# Fitting a minibinder to an Lrp/AsnC family transcriptional regulator

How does a small helical protein cover a nonpolar patch while accommodating the polar groups around it? The target, an Lrp/AsnC family transcriptional regulator, poses this problem with a site where helices and strands present aliphatic and aromatic side chains alongside hydroxyls and charges of both signs.

Target sequence: MADEITEFEAKLLKWLVKSDFHIQPWSTKDAAKAFKVSEDEVYDAVAALTKKAPEQIQIFYKDGNVHIAADK

Starting binder: SNRPPLSAASFLSFMKPLEPELEKTFEKALGVKELALAIRYKRIAESMFAKLEAEINKLKSGETDDEQPAVIYMLKAIDAINKIKEIIAND

Predicted starting complex, target first:
Amino acid sequence: MADEITEFEAKLLKWLVKSDFHIQPWSTKDAAKAFKVSEDEVYDAVAALTKKAPEQIQIFYKDGNVHIAADK
Amino acid sequence: SNRPPLSAASFLSFMKPLEPELEKTFEKALGVKELALAIRYKRIAESMFAKLEAEINKLKSGETDDEQPAVIYMLKAIDAINKIKEIIAND
């Protein structure tokens, strides 16, 4: 059985889809503040999404910053 | 659309820009407290970079097919570099 996306992971993915982090720099700190979770929880959730939803999320580096693109 | 999973080549291309970022963070003069903090984050970034390289090697050798640790180390390395950038910008 494939691991199910957690409630937080789903919220994070939905937030990423609506965001413009493909243009604006990614901030683990801002995500942690927005969802009132620890930075470690954010790291774990992003990593989990790359495994659980690989067709929907891409992490890339541009101009000294991390960016995350997400698709519906 | 078909985005490939993260791969050793993807992690290597991600890692290459990080090396000059680490080196450039210490070009600016800093106060003693700010320098101590920047050095701590530099050591964290270097540690995460080393762990990322080790995870890339495991993926290349087939020892694992799990990319999650590599993603975590990659993010932590970048966050440490960004904290150095914040220290420089605020000093």
């Amino acid at each position: 059985m494939a691991d199910e996306i957690t409630e937080f992971e789903a919220k994070l993915l939905k937030w990423l889809v609506k965001s413009d982090f493909h243009i604006q720099p990614w901030s683990t700190k801002d995500a942690a503040k927005a969802f009132k979770v620890s930075e470690d929880e954010v790291y774990d959730a992003v990593a989990a999404l790359t495994k659980k939803a690989p067709e929907q999320i891409q992490i890339f580096y541009k101009d000294g910053n991390v960016h995350i693109a997400a698709d519906k | 659309s078909n985005r490939p999973p993260l791969s050793a080549a993807s992690f290597l291309s991600f890692m290459k820009p990080l090396e000059p970022e680490l080196e450039k963070t210490f070009e600016k003069a800093l106060g003693v407290k700010e320098l101590a903090l920047a050095i701590r984050y530099k050591r964290i970034a270097e540690s995460m970079f080393a762990k990322l390289e080790a995870e890339i090697n495991k993926l290349k050798s087939g020892e694992t097919d799990d990319e999650q640790p590599a993603v975590i180390y990659m993010l932590k390395a970048i966050d440490a570099i960004n904290k150095i950038k914040e220290i420089i910008a605020n000093d």

Every structure and binding effect described here is computed rather than measured. Each round alters the current lead, initially the starting binder, and replacements carry forward only where stated. Target residues are labelled as such; all others are the binder's.

## Round 1

True or false: R to Y at position 3 strengthens predicted binding.

Prediction: False; binding is essentially unchanged. In its loop, R3 rests against target Q58, which Y3 only grazes. That contact appears to matter little.

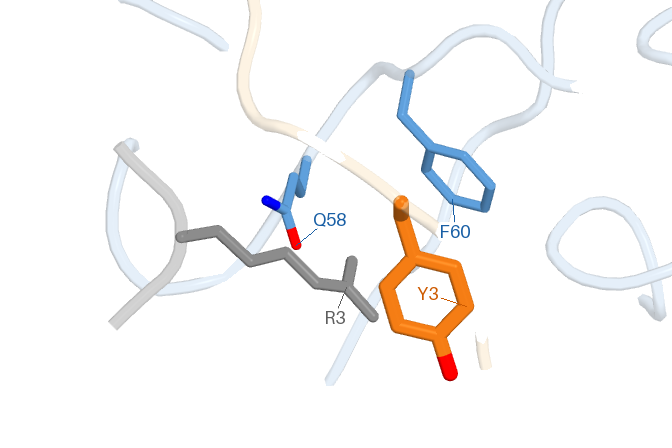
R to Y at position 3 near target Q58 and F60, with the old binder overlaid on the new pose (old side chain gray, new orange, target residues blue). Here and below, any dashes link polar atoms that lie close in one sampled model; only those that persist from model to model count as bonds in the text.

## Round 2

Is it correct that K to E at position 76 outperforms the current lead?

Prediction: Incorrect; it underperforms badly. K76, on helix 3, lies against target Y43, whereas the variant has no reliable modelled placement. Repulsion from nearby target D40 is a possible cause.

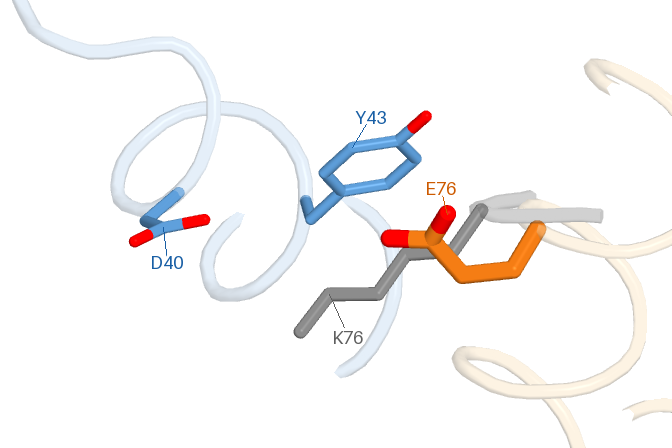
K to E at position 76, with target D40 and Y43.

## Round 3

Is K to E at position 83 predicted to be an improvement?

Prediction: Yes, a large improvement, and it becomes the current lead. K83, on helix 3, has no steady partner, but E83 forms a salt bridge with target K29. Pairing opposite charges probably explains the gain. Elsewhere, E21 settles against target G64.

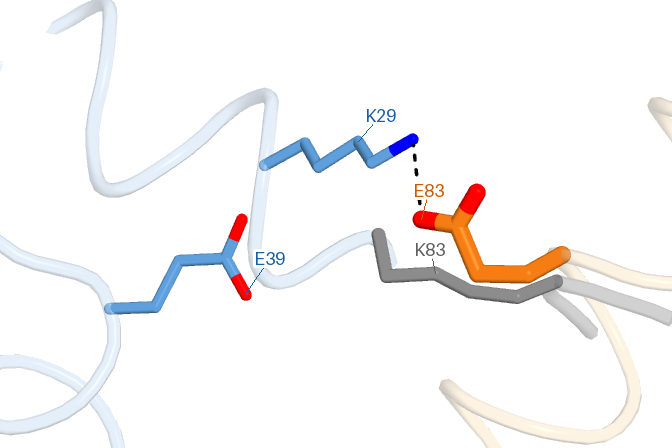
K to E at position 83, with target K29 and E39.

## Round 4

True or false: I to N at position 78 strengthens modelled binding.

Prediction: False; binding stays about the same. Both side chains touch target V66 from helix 3, and N78 adds a hydrogen bond to its backbone. That gain may be offset as L6 leaves target T50 and F14 leaves target I59 and F60.

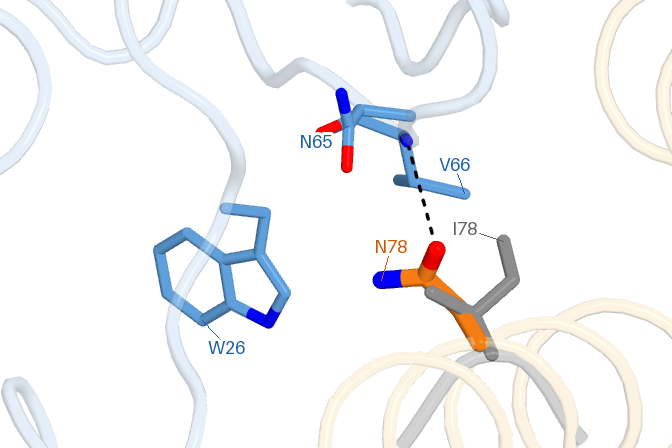
I to N at position 78, with target W26, N65 and V66.

## Round 5

Is it correct that E to K at position 21, with D to S at position 65, outperforms the current lead?

Prediction: Incorrect; the pair falls far behind. E21, on helix 1, touches target G64, and loop residue D65 brushes target K51; neither replacement keeps a steady contact. F11 gains target Y61, but L6 loses target T50 and F14 loses target I59 and F60. Neither replacement can be blamed alone.

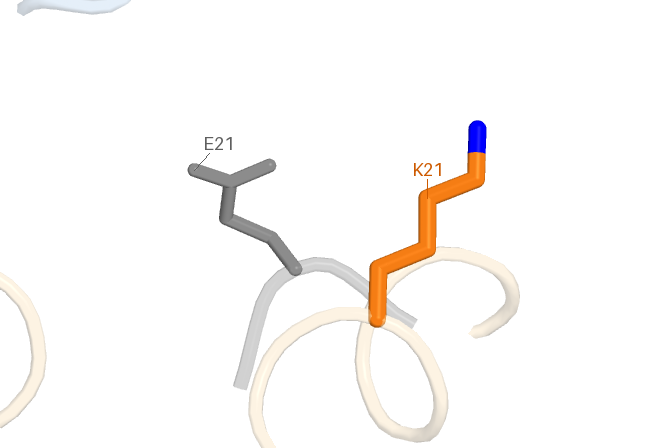
E to K at position 21, with the old binder overlaid on the new pose and no target residue near enough to draw.

## Round 6

Would L to W at position 75 be expected to improve on the current lead?

Prediction: No, a large step backward. L75, on helix 3, sits against target Y43 and V46. W75 keeps both, reaches target W26, V66 and I68, and hydrogen-bonds to target T28. I78 gains contacts too, but L6, F14 and E21 lose some, suggesting that the bulky ring disturbs the wider fit.

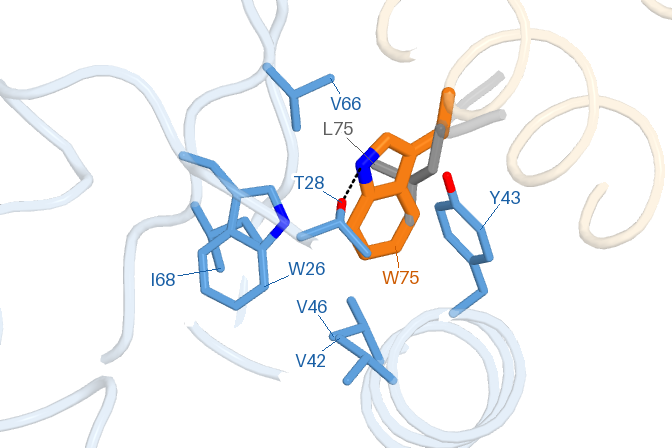
L to W at position 75, with target W26, T28, Y43, V46, V66 and I68.

## Round 7

True or false: E to Q at position 67 strengthens computed binding.

Prediction: True, binding improves, and Q67 joins E83 in the current lead. E67, early in helix 3, only skims target T50 and K51. Q67 hydrogen-bonds to the side chain and backbone of target T50 and leans on target K51, although E21 loses target G64. The amide probably helps because it can donate hydrogen bonds, unlike a carboxylate.

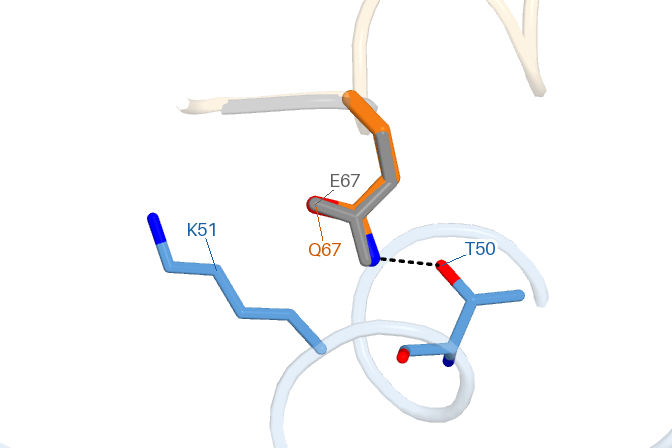
E to Q at position 67, with target T50 and K51.

## Round 8

Is it correct that I to L at position 72 outperforms the current lead?

Prediction: Incorrect; it does far worse. I72, on helix 3, spans target Y43 and A47, while L72 touches only the tyrosine. L75 gains target V66, but F14 and M74 lose target I59. Since the two side chains are isomers, shape seems decisive.

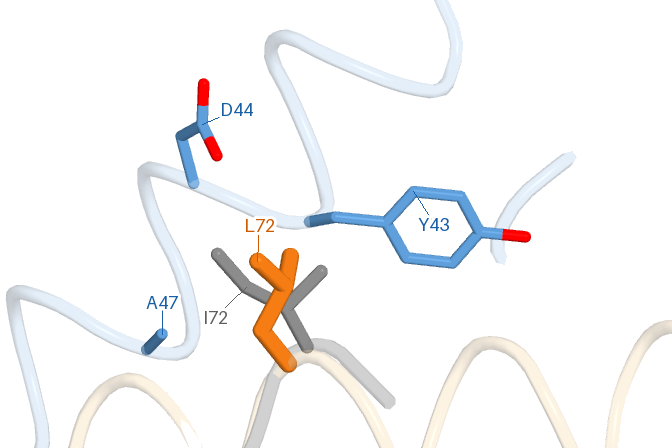
I to L at position 72, with target Y43, D44 and A47.

## Round 9

Is Q to R at position 67 predicted to be an improvement?

Prediction: No, a step backward. R67 gives up the hydrogen bonds to target T50 and the contact with target K51, though the R3 backbone gains a hydrogen bond to target Q58. Arginine is also a donor, but may be too long, or too positive beside that lysine.

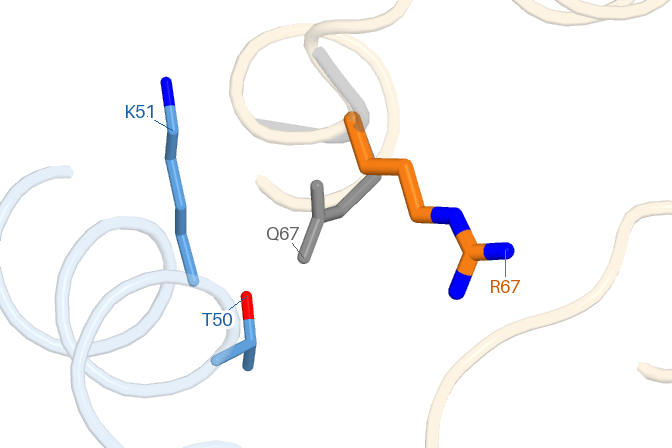
Q to R at position 67, with target T50 and K51.

## Round 10

True or false: E to D at position 83 strengthens predicted binding.

Prediction: False; binding hardly changes. Both acids form the salt bridge with target K29, so charge seems to count for more than length here.

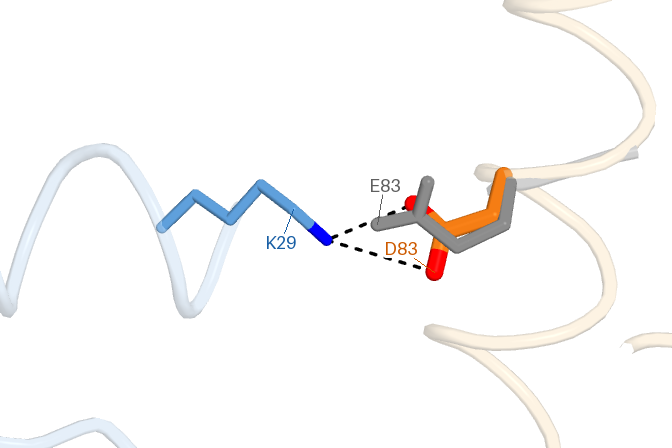
E to D at position 83, with target K29.

## Round 11

Is it correct that Q to R at position 68 outperforms the current lead?

Prediction: Incorrect; performance is on par. Q68, on helix 3, touches target A47 and K51. R68 adds target A48 but brings positive charge near that lysine, and the effects may cancel.

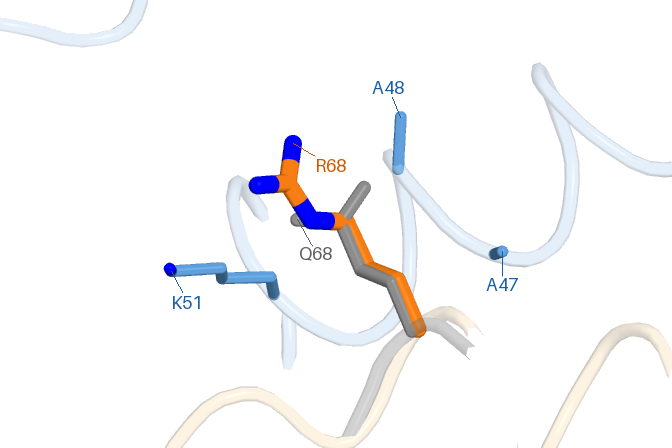
Q to R at position 68, with target A47, A48 and K51.

## Round 12

Would D to S at position 79, with E to I at position 83, be expected to improve on the current lead?

Prediction: No, a major setback. On helix 3, D79 hydrogen-bonds to target T28 and Y43, and E83 pairs with target K29. The variant finds no dependable bound arrangement. Losing these polar anchors is a likely cause, though their shares cannot be separated.

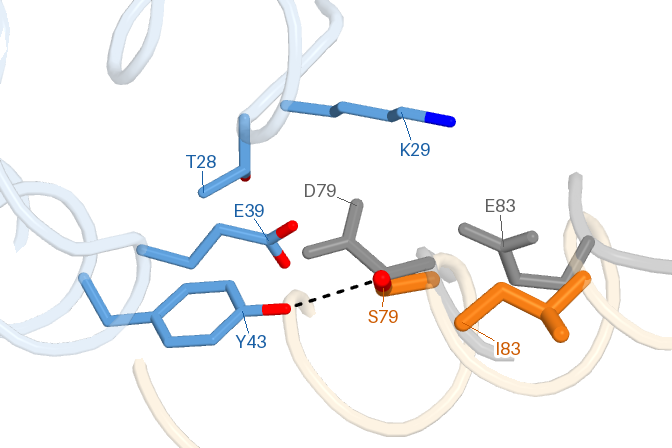
D to S at position 79 and E to I at position 83, with target T28, K29, E39 and Y43.

## Round 13

True or false: V to K at position 71 strengthens modelled binding.

Prediction: False; binding gets much weaker. V71, on helix 3, nestles against target V46, A47 and T50, while the variant cannot be placed with confidence. This largely nonpolar spot probably cannot accommodate a long, charged side chain.

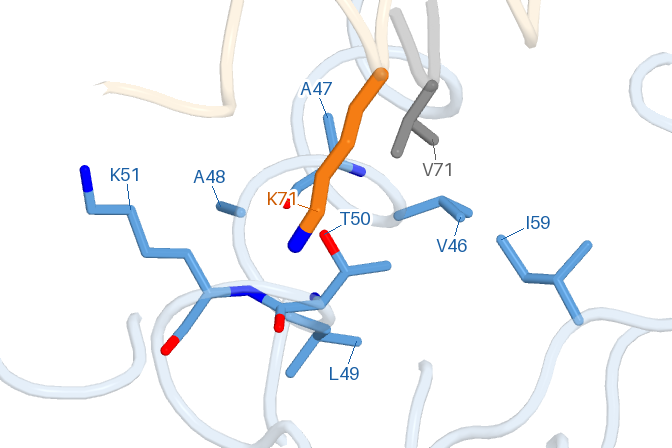
V to K at position 71, overlaid on the earlier design's pose, with target V46, A47, T50 and I59.

## Round 14

Is it correct that L to R at position 18, with V to S at position 71, outperforms the current lead?

Prediction: Incorrect; it underperforms severely. L18, on helix 1, covers target Y61 and V66, and V71 covers target V46, A47 and T50. How the variant sits is uncertain. Lost nonpolar packing is plausible, but either replacement or both could be responsible.

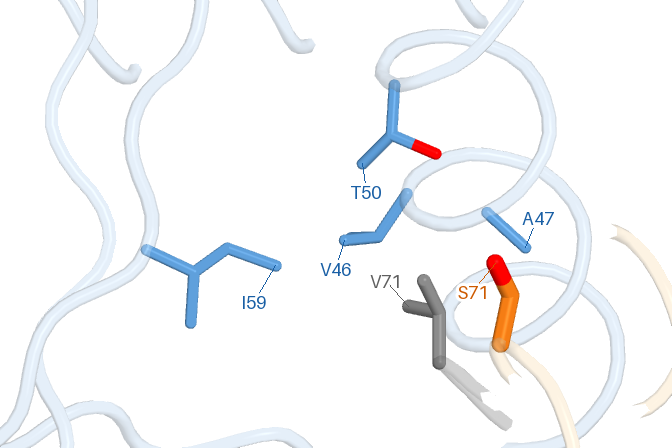
V to S at position 71, overlaid on the earlier design's pose, with target V46, A47, T50 and I59.

## Round 15

Is I to A at position 72, with K to E at position 85, predicted to be an improvement?

Prediction: No, a large step backward. A72 loses target Y43 and only grazes target A47. Farther along helix 3, K85 brushes target G64 and N65, while E85 has no steady partner. Round 8 makes position 72 a suspect, but this pair does not isolate it.

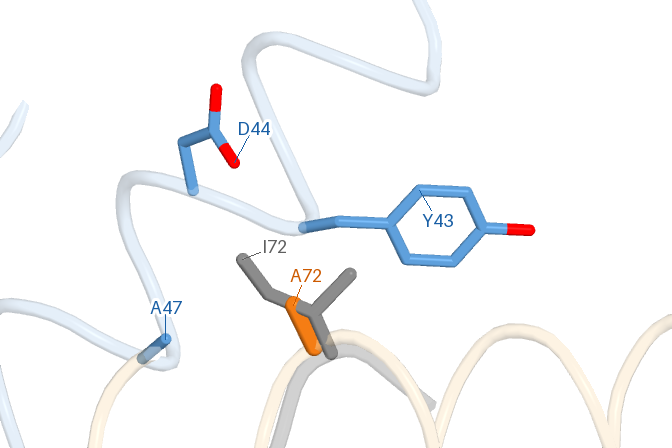
I to A at position 72, with target Y43, D44 and A47.

## Round 16

True or false: D to E at position 79 strengthens computed binding.

Prediction: False; binding gets weaker. E79 keeps the hydrogen bonds to target T28 and Y43 and adds one to the threonine's backbone. R3 and L75 gain contacts, but V71 loses target T50 and M74 loses target I59. The longer acid may nudge helix 3 out of position.

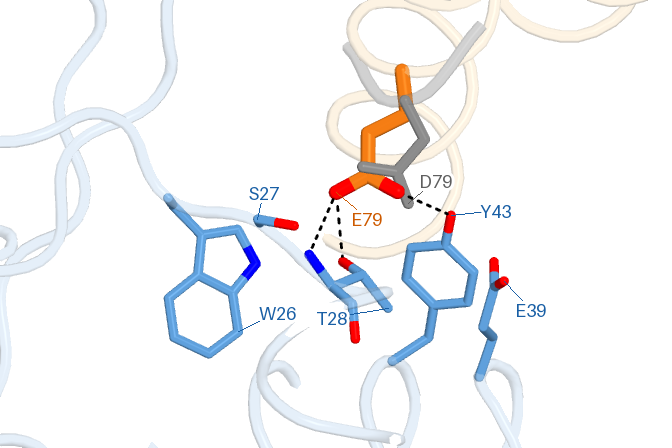
D to E at position 79, with target T28, E39 and Y43.

## Round 17

Is it correct that F to M at position 14, with M to W at position 74, outperforms the current lead?

Prediction: Correct; it does better, and both replacements carry forward. On helix 1, F14 touches target I59 and F60, while M14 keeps only the isoleucine. On helix 3, M74 touches just target I59, whereas W74 also covers target F60, Y61 and V66. Elsewhere, K76 gains a salt bridge with target D40. Flexible methionine may make room for the broad ring, but the credit belongs to the pair.

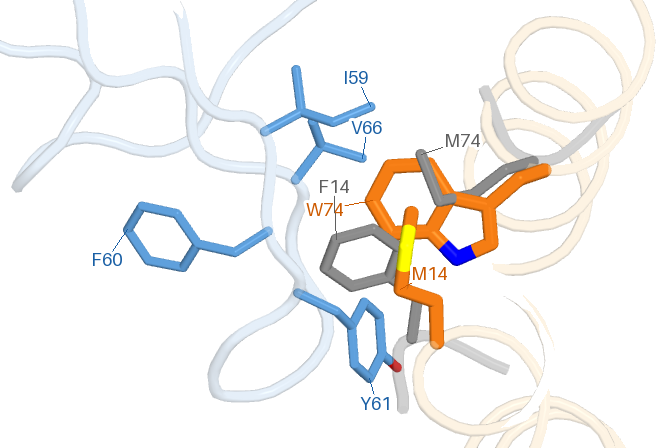
F to M at position 14 and M to W at position 74, with target I59, F60, Y61 and V66.

## Round 18

Would E to W at position 21 be expected to improve on the current lead?

Prediction: No, a large step backward. E21 lightly touches target Y61 and G64, while W21 has no steady contact, and R3 loses target E55. These small changes do not explain so large a drop.

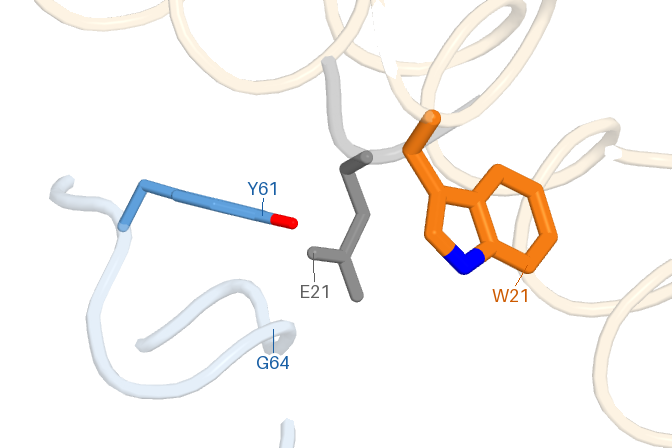
E to W at position 21, with target Y61 and G64.

## What this target wants from a binder

The best design, from round 17, carries M14, Q67, W74 and E83. It ranks far above the start, and its interface is predicted with confidence.

Final binder: SNRPPLSAASFLSMMKPLEPELEKTFEKALGVKELALAIRYKRIAESMFAKLEAEINKLKSGETDDQQPAVIYWLKAIDAINEIKEIIAND

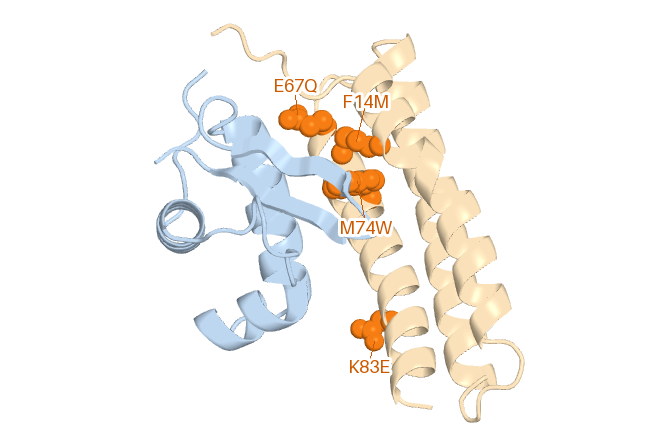
The whole final complex, with the target pale blue, the binder pale orange and side chains that differ from the start as orange spheres.

The predictions favor an interface carried by helix 3, with closely fitted aliphatic side chains, V71, I72 and L75, against the target helix bearing Y43, V46 and A47. The target strands suit broad nonpolar coverage from W74 paired with M14, with L18 alongside.

Around this core, they favor a neutral amide at position 67 for target T50, lysine at 76 near target D40, the shorter acid at 79 for target T28 and Y43, and either acid at 83 for target K29. Positions 3, 68 and 78 tolerate the replacements tried.

They disfavor lysine at 71, leucine at 72, tryptophan at 75, arginine at 67 and glutamate at 76 or 79. Both variants that replace E21 also fare poorly, for unclear reasons. Extra contacts at one position do not ensure better predicted binding when the rest of the interface loses its fit.